An exposed phenylalanine, flanked by lysines and close to two tyrosines, distinguished the site studied on small ribosomal subunit protein uS17 of Francisella tularensis subsp. tularensis.

Target sequence: MSDKIRLLEGKVSSVAMDKTVVVRAERYVKHPLYGKFVKKTTKYYVHDENNECKEGDVIKFKETRPYSKTKKWCLVDIIHREK

Starting minibinder, 64 residues: GPEEYTREELEEMLSIEEVERKLRVARRMLASGDLSEEDRENYRDNLRLFRIIYERKIAREQNQ

Co-folded model of the target and the binder:
């Protein structure tokens, strides 16, 4: 099993929590029979130490040492802002 | 077990020719009329996905 760190990309849907943003990322699973991809949308709780993100931002984030039971992701970069 | 991919990963994995083929397949399946609603939604998602990938590949080729 590889140890490389994989970056995920998603859109910030909520910034209501302190130092935590809710991010929705679309993922695609190849269907074994038909060669099509099935879309999965997953919600991630991403640590944002400086409260930099705003709703609508497209960000990159990575897995990290858990901050809590559900928060094991952290902000890497904000790559696009709708405004 | 099946792997999960991001759009960017699929863009890197697939050639423009493979993307064109996937677009053709999705359009043909949607035109057939023999799909369950679930399968129809899946092919609509695929059409949206691969249209984006196709446009990005064309834009990259033109901006080399």
């Amino acid at each position: 099993m590889s140890d490389k760190i994989r970056l995920l990309e998603g859109k910030v849907s909520s910034v209501a929590m302190d130092k935590t943003v809710v991010v929705r990322a679309e993922r695609y699973v190849k269907h074994p029979l038909y060669g099509k991809f099935v879309k999965k949308t997953t919600k991630y709780y991403v640590h944002d130490e400086n409260n930099e993100c705003k709703e609508g931002d497209v960000i990159k984030f990575k897995e990290t040492r858990p901050y809590s039971k559900t928060k094991k992701w952290c902000l890497v970069d904000i790559i696009h802002r709708e405004k | 077990g099946p792997e999960e991919y991001t759009r960017e990963e699929l863009e890197e994995m697939l050639s423009i020719e493979e993307v064109e083929r996937k677009l053709r397949v999705a359009r043909r399946m949607l035109a057939s009329g023999d799909l369950s609603e679930e399968d129809r939604e899946n092919y609509r998602d695929n059409l949206r996905l691969f249209r984006i990938i196709y446009e990005r590949k064309i834009a990259r080729e033109q901006n080399q």

That residue, target Phe37, initially met binder Tyr5, Leu10, Lys22, Asn46 and Phe50. A script chose mutations, applying each set to the best design so far, the incumbent. All structures and effects on binding described here were computed, and none was measured.

## Candidate 1

The L14Y/N42D variant was predicted to bind slightly better and became the incumbent. In a binder loop, Tyr14 reached target Phe37, where leucine had made no steady contact, although binder Tyr5 and Lys22 stopped packing on that ring. On helix 3, Asp42 added a salt bridge to target Lys36. Either mutation could explain the gain.

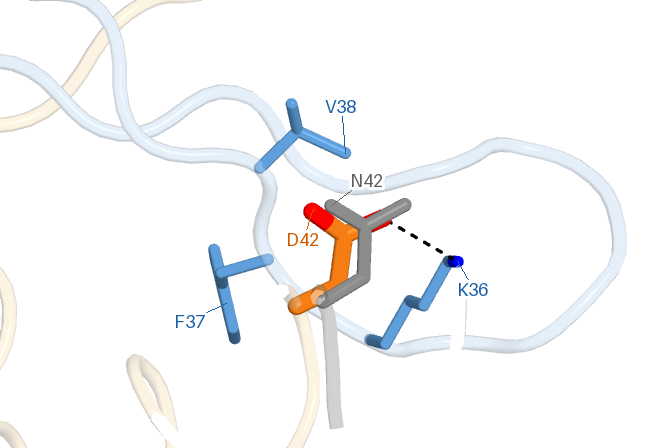
N42D beside target Lys36, Phe37 and Val38, with the old side chain gray, the new one orange and target residues blue. Here and below, any dashes link polar atoms that lie close in one sampled model; the text counts only contacts that most of the models share.

## Candidate 2

Compared with the incumbent, the binder carrying E3P/E8F/L49V showed about the same predicted affinity and was not kept. On helix 1, Phe8 traded a salt bridge with target Lys60 for packing against Leu7 and Lys60, and removed a like charge near target Glu9; these effects may have cancelled. Binder position 3 stayed peripheral, and Val49 preserved the contact with target Tyr28.

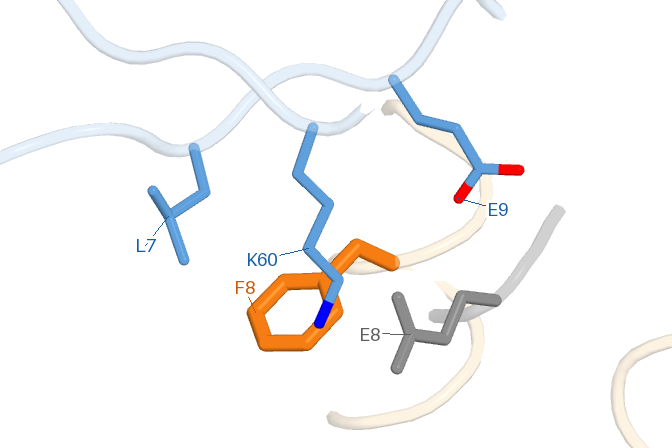
E8F beside target Leu7, Glu9 and Lys60.

## Candidate 3

With P2Q/L10Y, modelled binding deteriorated sharply. Binder Pro2, in the opening loop, had rested on target Val29, and Leu10, on helix 1, against Tyr28 and Phe37. Tyrosine may have been too bulky there, but no reliable pose emerged to show the cause.

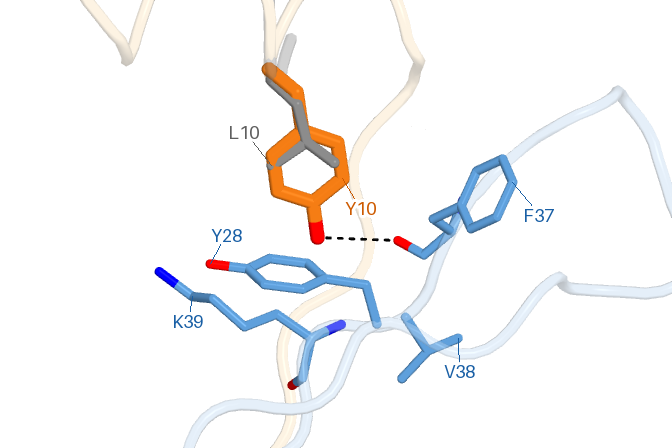
L10Y near target Tyr28 and Phe37, with the old binder laid onto the new pose.

## Candidate 4

The P2E/M29I/D42N variant was dropped, with far worse predicted binding. It removed both the proline against target Val29 and the charge paired with target Lys36, whereas Met29 on helix 2 had lacked a steady partner. The binder could not be placed confidently, leaving the cause unresolved.

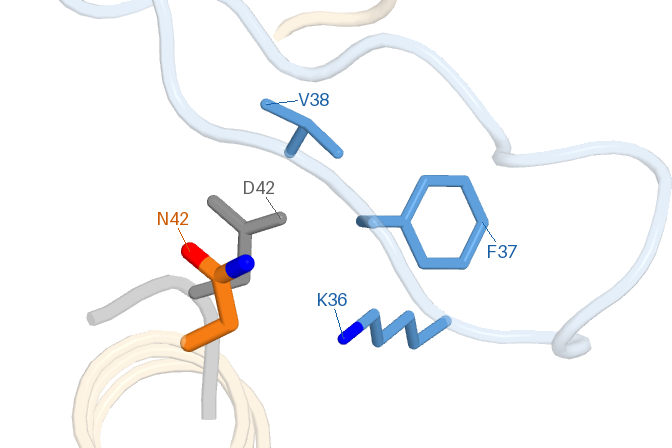
D42N beside target Lys36, Phe37 and Val38.

## Candidate 5

The binder carrying E17A/K22F/V25I gained predicted affinity and replaced the incumbent. All three mutations lay on helix 2. Whereas Lys22 had only grazed target Phe37, Phe22 covered Tyr34, Gly35 and Phe37. The longer Ile25 also reached Tyr34, while Ala17 stayed outside the interface. Binder Arg21 settled against Tyr34, and Tyr14 hydrogen-bonded to target Lys30. Fuller burial of the target's aromatic loop probably helped.

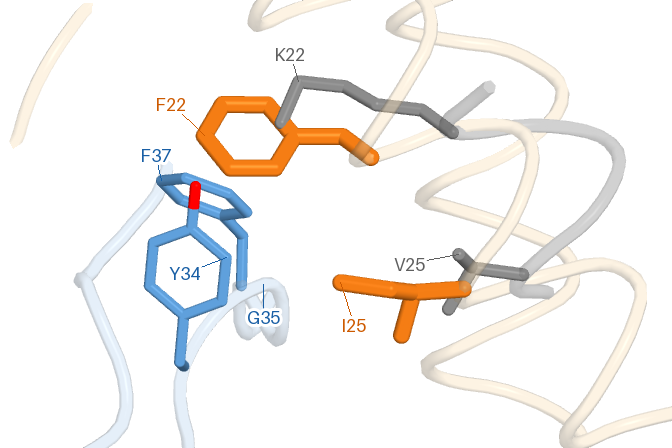
K22F/V25I beside target Tyr34, Gly35 and Phe37.

## Candidate 6

With P2G/E3P/E8F, computed binding weakened. Gly2 lost proline's contact with target Val29, and Pro3 remained marginal. Phe8 surrendered the salt bridge to target Lys60 while merely brushing target Glu9, so little apparently offset the losses.

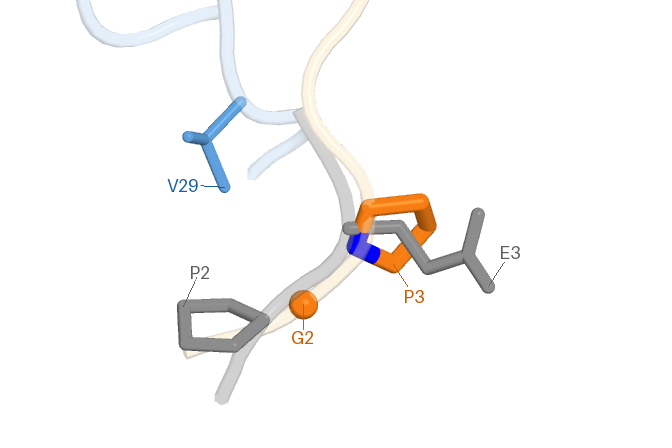
P2G/E3P beside target Val29.

## Candidate 7

The P2G/E8F/E18Q variant was predicted to bind worse and was discarded. Phe8 lay against target Glu9 instead of bridging to Lys60, and Gly2 again left target Val29. Position 18 on helix 2 remained unengaged, but binder Arg21 and Phe22 both slipped from target Tyr34, which may have contributed.

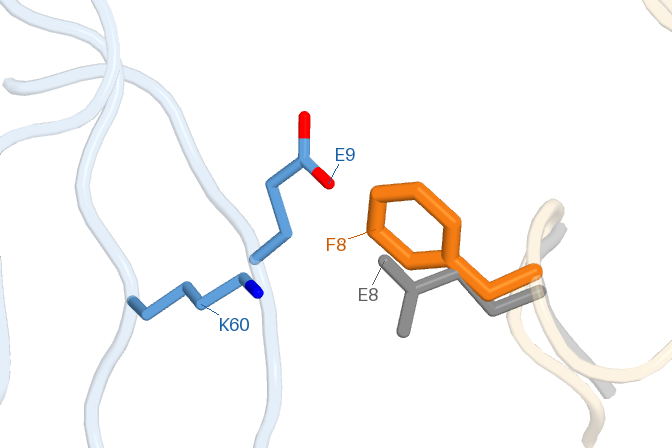
E8F beside target Glu9 and Lys60.

## Candidate 8

Relative to the incumbent, the binder carrying Y14L/D42N/D45E lost predicted affinity. Leu14 reached neither target Lys30 nor Phe37, and neutral Asn42 gave up the Lys36 salt bridge. Glu45 on helix 3 preserved the pairing with target Lys39. The two reversions seemed the likelier cause, together with the withdrawal of helix 2 from target Tyr34.

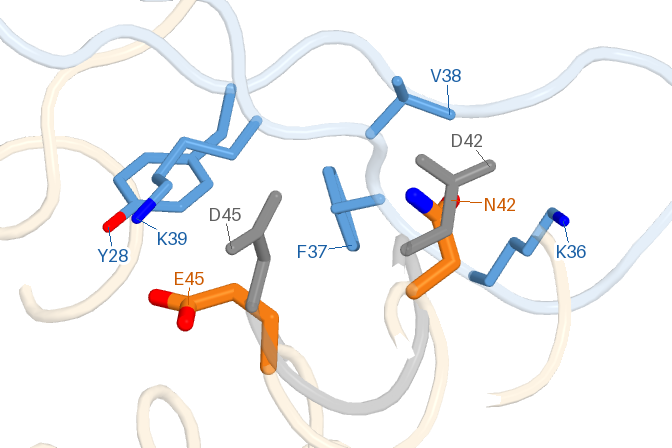
D42N/D45E near target Lys36, Phe37 and Lys39.

## Candidate 9

With P2G/L49A/I53V, modelled binding declined. On helix 3, Ala49 still met target Tyr28, and position 53 had no steady contact before or after. Gly2 once more lost target Val29, suggesting that proline's rigid, nonpolar ring helped seat the opening loop.

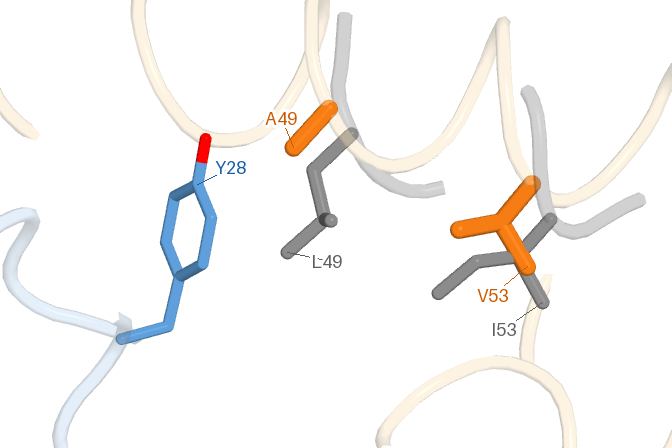
L49A/I53V near target Tyr28.

## Candidate 10

The E8A/Y14L/Q62A variant was set aside, with weaker expected binding. Ala8 could not pair with target Lys60, and Leu14 lost target Lys30 and Phe37; position 62 on helix 3 stayed uninvolved. Binder Arg21 and Phe22 again left target Tyr34, hinting that Tyr14 supported the neighbouring packing.

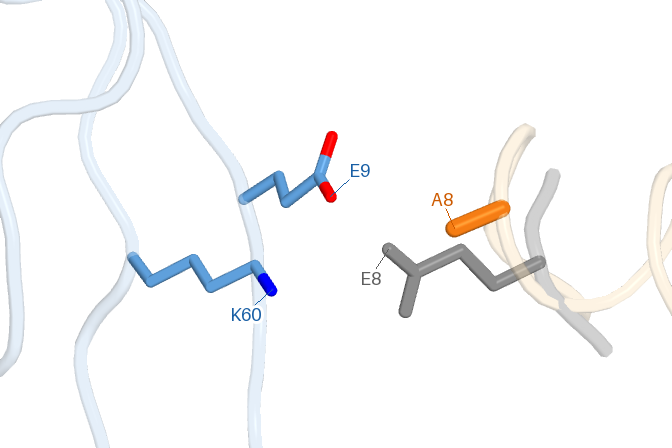
E8A beside target Glu9 and Lys60.

## Candidate 11

The binder carrying E8A/I25V/D42N showed essentially unchanged predicted affinity, so the incumbent stood. Ala8 shed both the attraction to target Lys60 and the repulsion from target Glu9. Val25 touched target Tyr34 and Gly35, while Asn42 exchanged its salt bridge for a hydrogen bond to the backbone of target Phe37. These trades plausibly balanced.

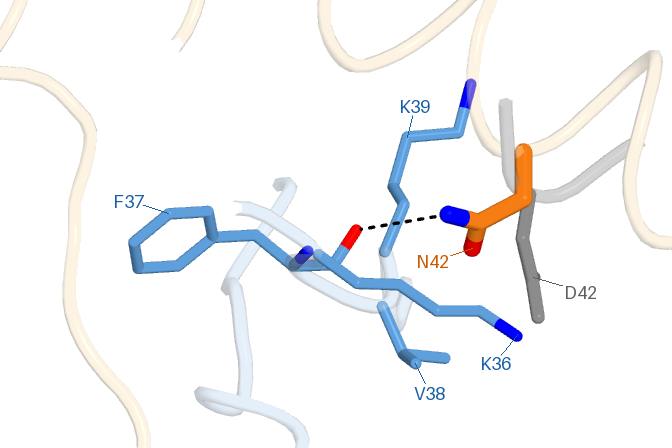
D42N beside target Lys36, Phe37, Val38 and Lys39.

## Candidate 12

With R7V/E9N/F50M, computed binding worsened and the pose changed. Helix 1 lost the salt bridges from binder Arg7 to target Glu9 and from binder Glu9 to target Arg6. Val7 now met target Phe37, while Met50 on helix 3 left that ring for Tyr28. The charge pairs may have held the binder in register.

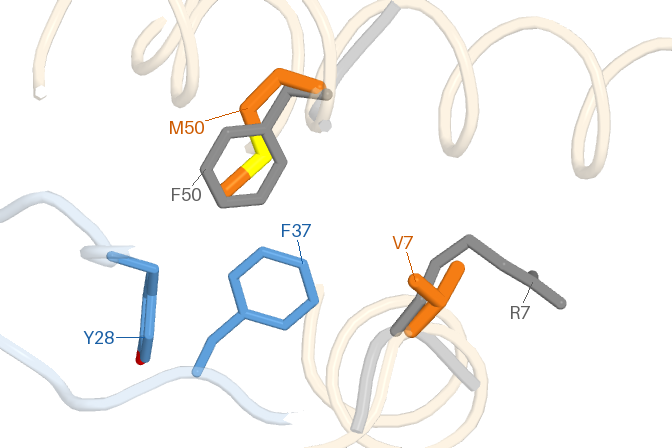
R7V/F50M near target Tyr28 and Phe37, with the old binder laid onto the new pose.

## Candidate 13

The E8F/F22K/L49A variant was predicted to bind worse and was dropped. Phe8 replaced its salt bridge with packing on target Glu9 and Lys60, and Ala49 retained target Tyr28. Lys22, however, only skimmed target Gly35 and Phe37 and missed Tyr34, making the loss of aromatic cover the likeliest explanation.

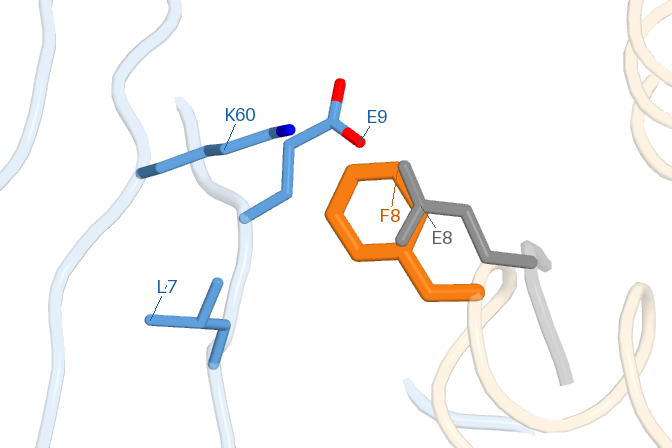
E8F beside target Leu7, Glu9 and Lys60.

## Candidate 14

The binder carrying T6S/E8F/L49A gained predicted affinity and became the incumbent. Where Thr6 in the opening loop had hardly touched the target, Ser6 hydrogen-bonded to the backbone of target Leu7 and rested on Leu8. Phe8 gave up the salt bridge but spread across target Leu7, Leu8, Glu9, Lys60 and Ile79. Ala49 kept target Tyr28, and binder Arg7 gained a salt bridge to target Glu26. Serine may have let the ring settle against the strands, although T6S was never tested alone.

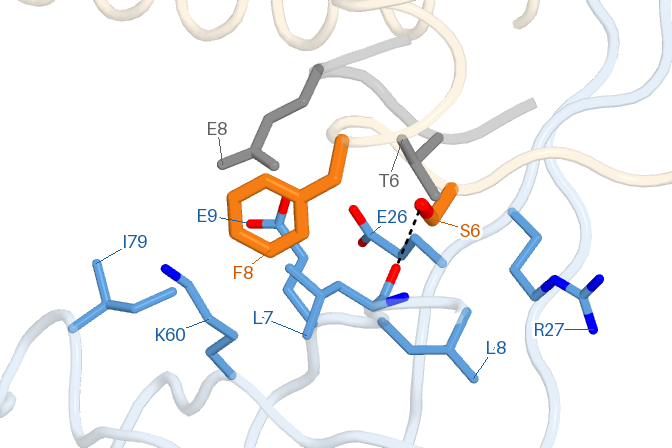
T6S/E8F near target Leu7, Leu8, Glu9, Lys60 and Ile79.

## What the target favored

Candidate 14 was the best design overall, carrying T6S/E8F/L14Y/E17A/K22F/V25I/N42D/L49A. It was predicted to bind far better than the start, with moderate confidence in its interface.

Final sequence: GPEEYSRFELEEMYSIAEVERFLRIARRMLASGDLSEEDREDYRDNLRAFRIIYERKIAREQNQ

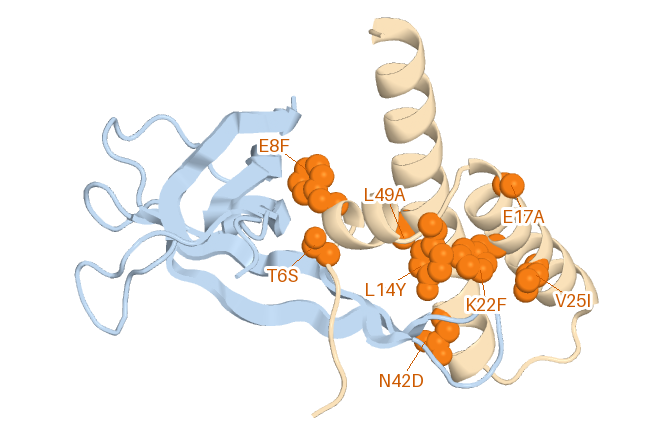
The final complex, with the target pale blue, the binder pale orange and side chains that differ from the start as orange spheres.

The predictions favored aromatic and nonpolar cover for target Tyr34 and Phe37, supplied by binder Tyr14, Phe22, Ile25 and Phe50. Along the target's strands they favored Pro2 against Val29, Leu10 against Tyr28, and Phe8 accompanied by a small hydrogen-bonding Ser6; no Phe8 candidate improved without that serine. Complementary charges surrounded these patches: binder Arg7 faced target Glu9 and Glu26, binder Glu9 faced Arg6, and helix 3 aspartates faced Lys36 and Lys39.

Binder position 49 tolerated small side chains, and the Asp42 salt bridge appeared replaceable. Although mutations were only tested in groups, the predictions argued against replacing Pro2, enlarging Leu10, removing the rings at positions 14 and 22, or stripping the charges from positions 7 and 9.